Antibody substitutions at the surface of a TFIIB-type domain-containing protein

A lysine flanked by an alanine and a cysteine marks this site on the target, a TFIIB-type domain-containing protein. It offers an antibody Fv both a charged tip and a long hydrocarbon stem. All structures and binding changes described here are computed, not measured in the laboratory.

Target: MKTRKLEIACPQCGSKEVFYSCTPGCCFNHVCSDCGTTFEPATTATGRTAQGIIPPDPLPDATDPTAECARCTSTEVYMTPDGACVCAKCGSLLTLELTEIAPG

Starting Fv: VH: QVQLVQSGAEVKKPGASVKVSCKASGYTSISSFSNWMRQAPGQGLEWMGWINTNRGDTKYADKFQGRVTFTLDTSISTAYMELSRLRSDDTAVYYCARKNISVDALAYWGQGTLVTVSS VL: DVVMTQSPLSLPVTLGQPASISCRSSQSVVDLRGKDWLHWYLQKPGQSPQLLIYKASNRASGVPDRFSGSGSGTDFTLKISRVEAEDVGVYYCMQDQEEPWTFGQGTKLEIK

Predicted starting complex, target first:
Amino acid sequence: MKTRKLEIACPQCGSKEVFYSCTPGCCFNHVCSDCGTTFEPATTATGRTAQGIIPPDPLPDATDPTAECARCTSTEVYMTPDGACVCAKCGSLLTLELTEIAPG
Amino acid sequence: QVQLVQSGAEVKKPGASVKVSCKASGYTSISSFSNWMRQAPGQGLEWMGWINTNRGDTKYADKFQGRVTFTLDTSISTAYMELSRLRSDDTAVYYCARKNISVDALAYWGQGTLVTVSS
Amino acid sequence: DVVMTQSPLSLPVTLGQPASISCRSSQSVVDLRGKDWLHWYLQKPGQSPQLLIYKASNRASGVPDRFSGSGSGTDFTLKISRVEAEDVGVYYCMQDQEEPWTFGQGTKLEIK
């Protein structure tokens, strides 16, 4: 199964212009470049697994969206062709929840 | 830079409990999973489990299930490990550790907390 | 549980000479894609473990290029091309493919 890098829509405005960003003085996790909302993705395991997972080529870079597998803690979480999330390490199918980060 | 700062050394009697804190600071690619390991004197490392600091979910290694509890105080960015019904063979240095997200491996370690259990 | 077995357990080395440490797992530490979830740590005297090598062969940030990792499946090797005084400590391999995550028993590197 071919995968692509995570695509996360901003929970406030729906924009897909979302970046992983953590800079000195601020840890935003994810930032929407259109509205400035900051948020953190969390995953939940559905209990189903997939096999034959092919990671994105090219692999995500440092500012691409990232999430952590709720089952095995791996950060190798990618999007399936049908828009689900999958952990490439353990094969867990995942759902995303987004939590807005309160400004410090 | 990421720092994990643990509470100080403790001396306990058998049957007591101990609670070790791990305060995270710094702003970089750090996993939300706070892991706990221990190392008995002159021995190797042993994984105890993790807590997901953004959801509160826990996973305990079977060996510690029923005796260990991980908790959080998110207002001060601190995770806790409590080990109950202490025995002399629980004497160890206890570590918290977290993954670096980019490499997906445990890269950030606390300084360790010596817990001594003796009569 | 996955048992990680290191060899040798004690490694006296002359400064400037190479060193090699073996790690074997009791079962494969390979994920569904064929990646090896095997890491190497150095614990210098009185310090916490520090990550040297992740996923069998990748050097962690700030680790000198005299350190290299190789192997796959169940057999892994850490090599130091030229041992320096700062390399003294205990080396651990570690797997996080299967829970519980497990460490090797350690290899103590000393300068003779």

Binder residues carry H: or L: for the heavy or light chain, target residues have no prefix, and numbering runs sequentially along each chain. The light chain meets that lysine, Lys89, and nearby Glu76, while the heavy chain covers Tyr20, Glu40, Glu68 and Thr73 through Thr75. Each candidate is compared with the baseline, the best design so far, and replaces it only if predicted to bind better.

The first candidate, L:W37Y, changes a framework tryptophan lying against Glu76 and Lys89. It is predicted to be a worse binder. The tyrosine still touches Lys89 and hydrogen-bonds to Glu76, but that bond apparently does not make up for losing the broader ring.

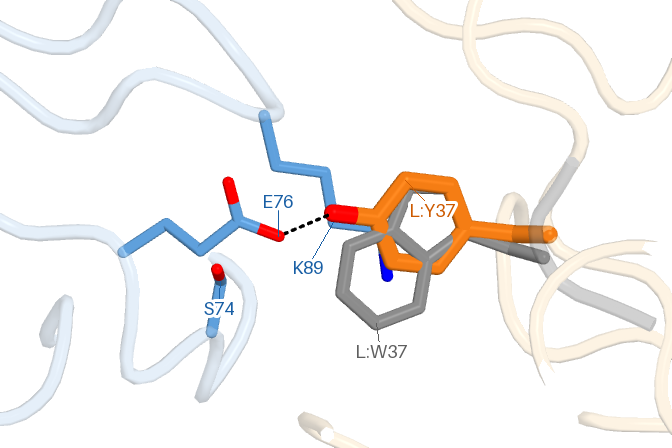
L:W37Y near Ser74, Glu76 and Lys89, with the old side chain gray, the new one orange and target residues blue. Dashes in these pictures mark polar contacts in a single prediction; the description keeps to bonds found in a majority of the models.

H:K99S shortens a CDR-H3 lysine that hydrogen-bonds to Thr73 and sits near the like-charged Lys89. Predicted binding holds. The serine has no stable contact, while H:Asp104 gains a hydrogen bond to Thr75 and H:Tyr27 leaves Cys26. The new bond and reduced repulsion may offset the losses.

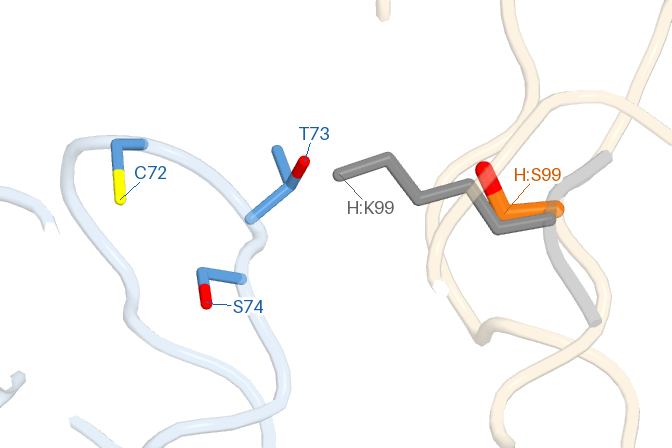
H:K99S beside Cys72, Thr73 and Ser74.

L:W37R puts arginine in place of the tryptophan against Glu76 and Lys89. Against the baseline, it likely loses on computed binding. Its placement is uncertain, but the result fits the preference for a broad aromatic face suggested by tyrosine.

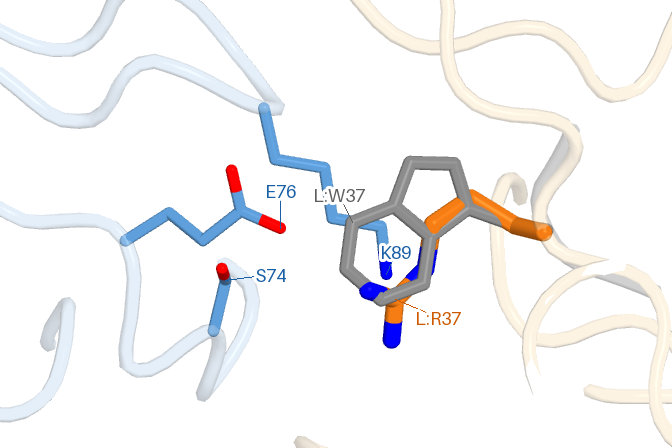
L:W37R overlaid on the baseline pose, with Ser74, Glu76 and Lys89.

H:S29M lengthens a CDR-H1 serine that only grazes Tyr20. The modelled interface binds no differently. Methionine brushes Tyr20 and Cys22, probably too lightly to matter.

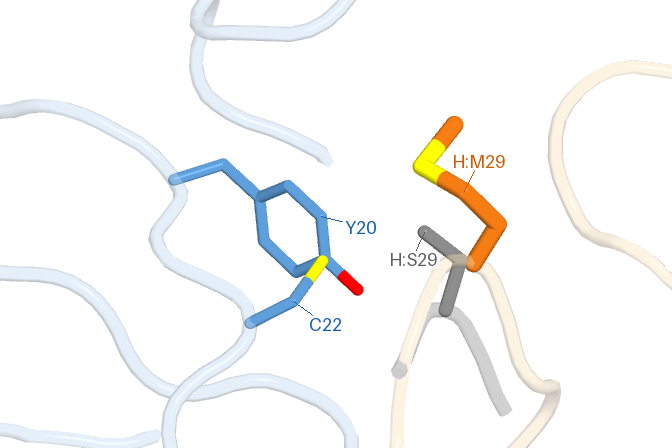
H:S29M near Tyr20 and Cys22.

H:S32H + H:K99L replaces the CDR-H1 serine whose backbone and side chain hydrogen-bond to Glu68, along with the lysine bonded to Thr73. The predicted consequence for complex formation is a large loss. Neither new residue can be placed reliably. Crowding near Glu68 is plausible, but the two effects cannot be separated.

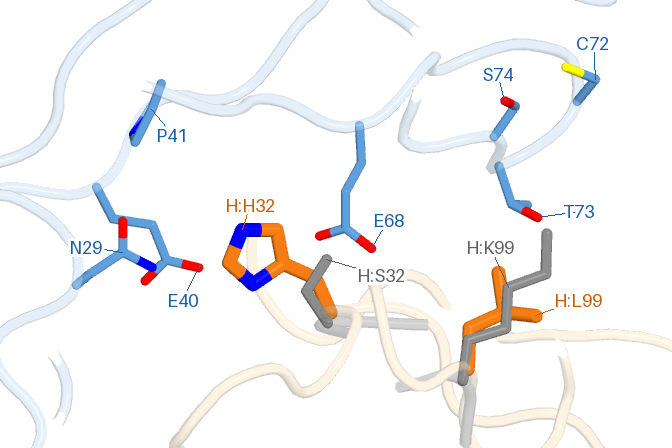
H:S32H + H:K99L overlaid on the baseline pose, with Glu40, Glu68 and Thr73.

H:F33R + L:E99R changes a CDR-H1 phenylalanine resting on Glu68 and Thr73 and a CDR-L3 glutamate skimming Arg71. The pair is predicted to weaken binding. No dependable arrangement emerges, so loss of aromatic packing is only one possible cause.

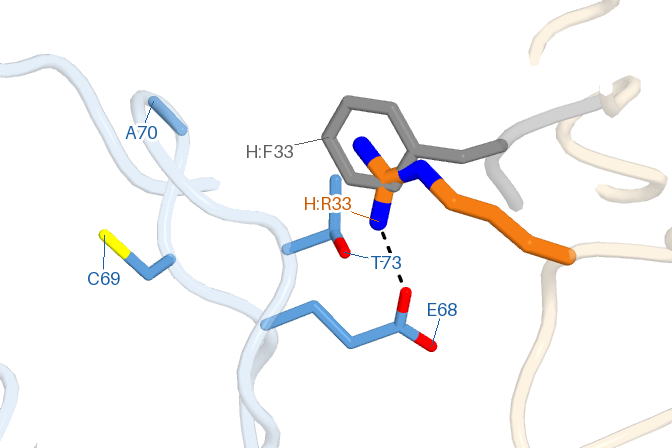
H:F33R beside Glu68, Cys69, Ala70 and Thr73.

H:S31W + L:W37T enlarges another CDR-H1 serine bonded to Glu68 and shrinks the tryptophan against Glu76 and Lys89. This candidate is predicted to be a far worse binder. Its geometry is unresolved; added bulk at one site, lost coverage at the other, or both could be responsible.

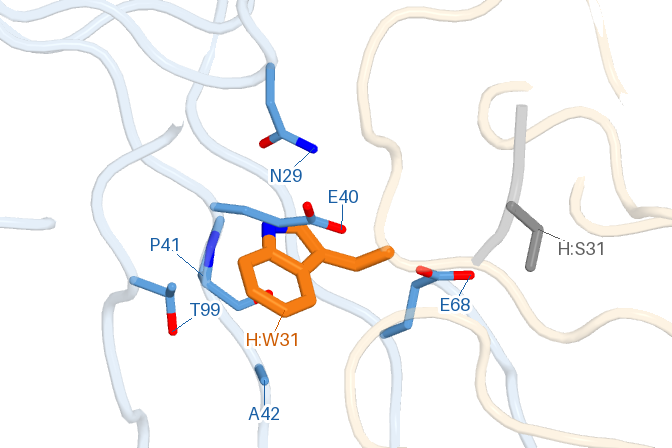
H:S31W overlaid on the baseline pose, with Glu40, Pro41, Ala42 and Glu68.

H:S29A + H:N54L alters the serine grazing Tyr20 and a CDR-H2 asparagine that touches and hydrogen-bonds to Glu40. Predicted binding improves, and both substitutions enter the baseline. The H:Ala29 backbone bonds to Tyr20, and H:Leu54 rests on Ala42 in a target strand. Leucine plausibly suits that small nonpolar surface, although neither substitution is tested alone.

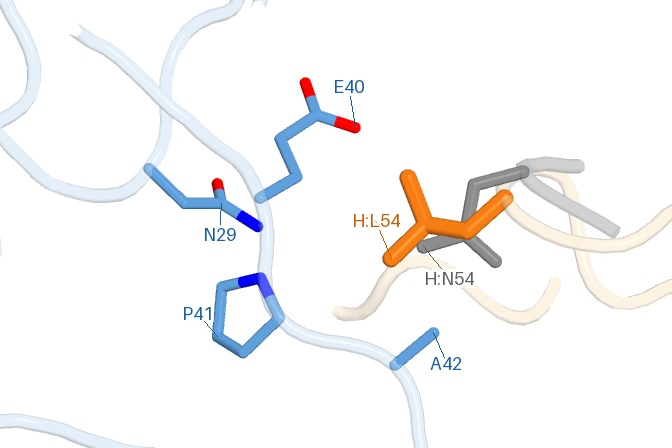
H:N54L beside Glu40, Pro41 and Ala42.

L:R33V replaces a CDR-L1 arginine that lies against Pro55 and Ala88 and forms a salt bridge with Glu76. It likely wins on computed binding and is carried forward. Valine keeps the nonpolar contacts and adds Ile53, while L:Lys35 pairs with Glu76. H:Asp104 gains a bond to Thr75 and no longer sits close to Glu76. A compact hydrophobic residue seems to fit this patch better when a neighbour can supply the charge.

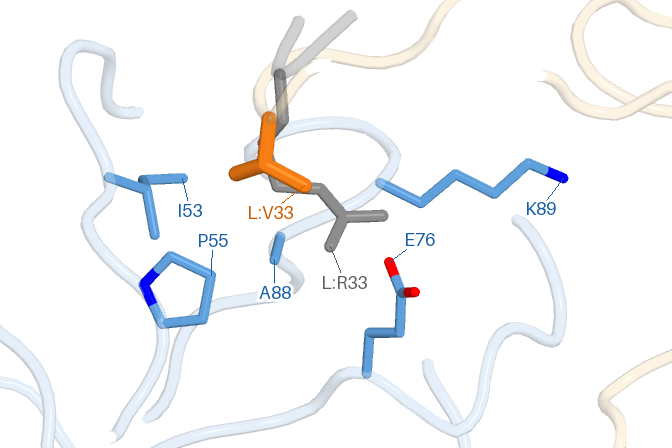
L:R33V among Ile53, Pro55, Glu76 and Ala88.

L:L32M exchanges the adjacent leucine, which touches Cys90. The modelled interface binds no differently, so leucine stays. Methionine reaches Ile53 and Gly91 instead, apparently an even trade of nonpolar contact.

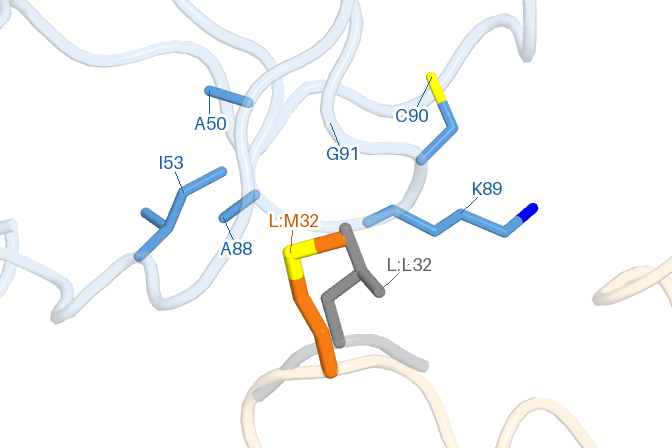
L:L32M near Ile53, Cys90 and Gly91.

H:S102R + L:E99Y changes a CDR-H3 serine with no lasting target contact and the glutamate skimming Arg71. The prediction for complex formation is a gain, and the pair joins the baseline. H:Arg102 lies along Tyr20 and Ala62 and hydrogen-bonds to the Ala62 backbone, while L:Tyr99 bonds to the Arg71 backbone. The longer side chains probably help by reaching underused surface, though their shares are unknown.

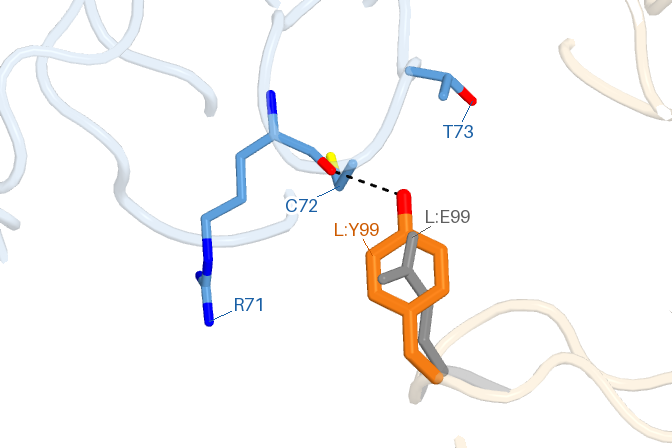
L:E99Y beside Arg71, Cys72 and Thr73.

H:Y27R + H:S32M replaces a CDR-H1 tyrosine resting on Cys26 and Cys27 and a serine bonded to Glu68. The pair leaves the Fv neither stronger nor weaker in predicted binding and is not kept. Arginine touches Cys27 and bonds to the Gly25 and Cys27 backbones. Methionine retains the backbone bond to Glu68 and lies against it and Glu40. H:Ile101 gains contact with Glu68 as H:Leu54 loses Ala42, so the changes may cancel.

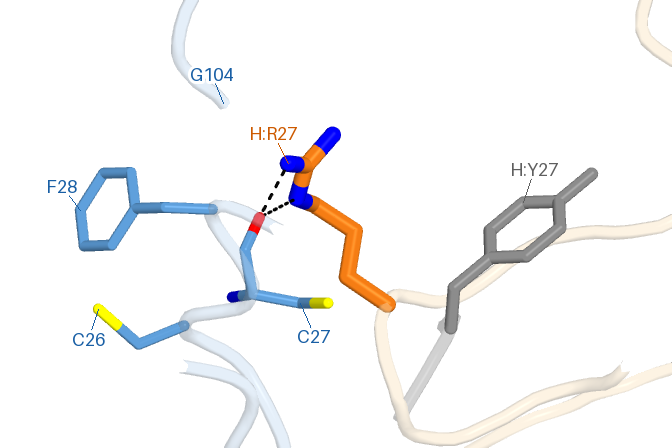
H:Y27R near Cys26, Cys27 and Phe28.

H:A29F enlarges the alanine, which in the current baseline only brushes Tyr20. It is predicted to be a neutral change. Phenylalanine contacts Tyr20 and Ala62 and makes a backbone bond to Tyr20; these contacts do not explain the lack of benefit.

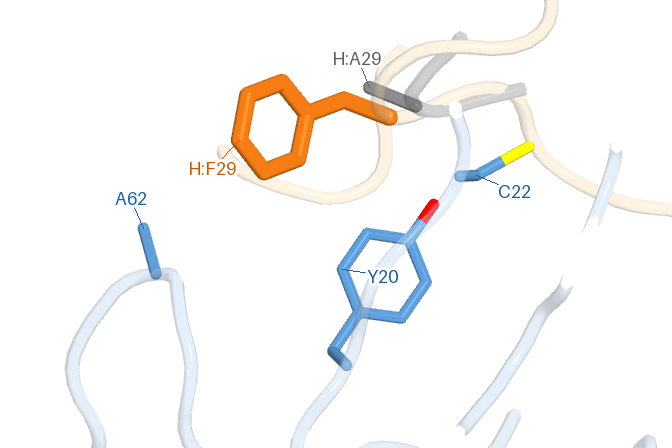
H:A29F beside Tyr20, Cys22 and Ala62.

H:I101R changes a CDR-H3 isoleucine nestled against Tyr20, Phe28 and Thr75, with its backbone bonded to Thr75. Predicted binding holds, and isoleucine stays. Arginine forms salt bridges with Glu40 and Glu68, bonds to the Thr66 backbone and still touches Thr75. These polar gains may just repay the lost aromatic contacts and the cost of removing water from charged groups.

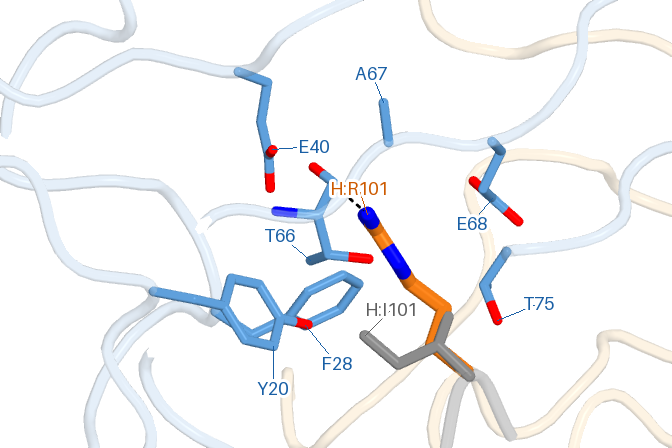
H:I101R among Tyr20, Phe28, Glu40, Thr66, Glu68 and Thr75.

H:Y27A + H:S31N trims the tyrosine on Cys26 and Cys27 and replaces a serine bonded to Glu68. Against the baseline, it likely ties on computed binding. Alanine makes only glancing contacts, while asparagine touches Glu68 and bonds to the Thr73 backbone. H:Phe33 shifts from Glu68 to Ala70. Perhaps the tyrosine contributes little, or the asparagine compensates.

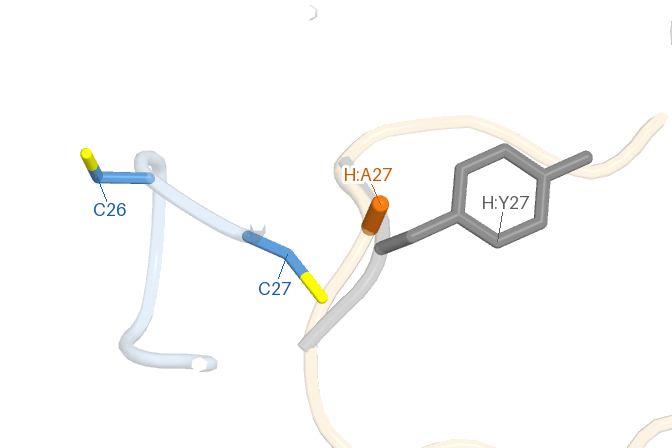
H:Y27A near Cys26 and Cys27.

L:D31T + L:W37Y changes two residues lying against Lys89, the first a CDR-L1 aspartate close to the like-charged Glu76. The modelled interface binds worse. Both replacements touch Lys89 and tyrosine bonds to Glu76, but H:Asp104 loses its bonds to Thr75 and L:Leu32 leaves Lys89. The result echoes L:W37Y alone, though the threonine's effect is unknown.

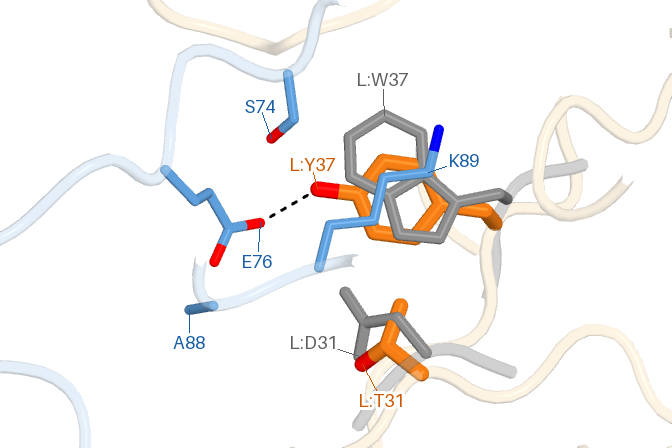
L:D31T + L:W37Y beside Ser74, Glu76, Ala88 and Lys89.

The best design overall carries H:S29A + H:N54L + H:S102R + L:R33V + L:E99Y. Its interface is modelled with confidence, and it is predicted to bind far better than the starting Fv.

Final Fv: VH: QVQLVQSGAEVKKPGASVKVSCKASGYTAISSFSNWMRQAPGQGLEWMGWINTLRGDTKYADKFQGRVTFTLDTSISTAYMELSRLRSDDTAVYYCARKNIRVDALAYWGQGTLVTVSS VL: DVVMTQSPLSLPVTLGQPASISCRSSQSVVDLVGKDWLHWYLQKPGQSPQLLIYKASNRASGVPDRFSGSGSGTDFTLKISRVEAEDVGVYYCMQDQEYPWTFGQGTKLEIK

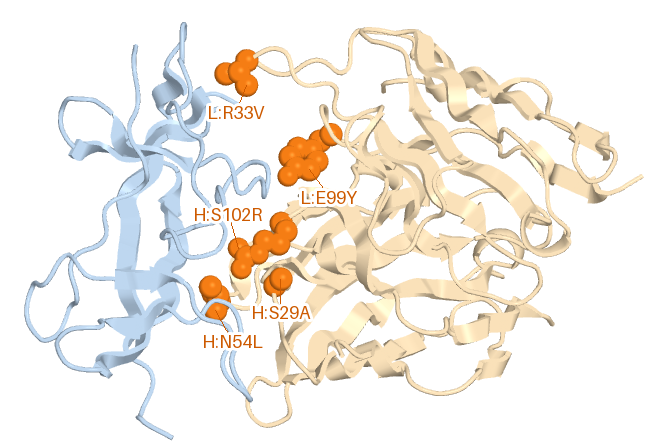
The whole final complex, with the target pale blue, the binder pale orange and side chains that differ from the start as orange spheres.

The predictions favor tryptophan at L:37 against Lys89 and a compact hydrophobic residue at L:33 against Ile53, Pro55 and Ala88, leaving Glu76 to L:Lys35 and L:Lys55. As pairs, they favor H:Ala29 with a nonpolar H:Leu54 by Ala42, and long hydrogen-bonding side chains at H:102 and L:99 that reach the target backbone. In the best model, H:Ser31, H:Ser32 and the aromatic H:Phe33 hold Glu68, while H:Asp104 bonds to Ser74 and Thr75. Positions H:27, H:29, H:101 and L:32 appear tolerant. The predictions argue against replacing L:Trp37 and, on evidence from paired substitutions only, against rings at H:31 or H:32 and arginine at H:33 and L:99.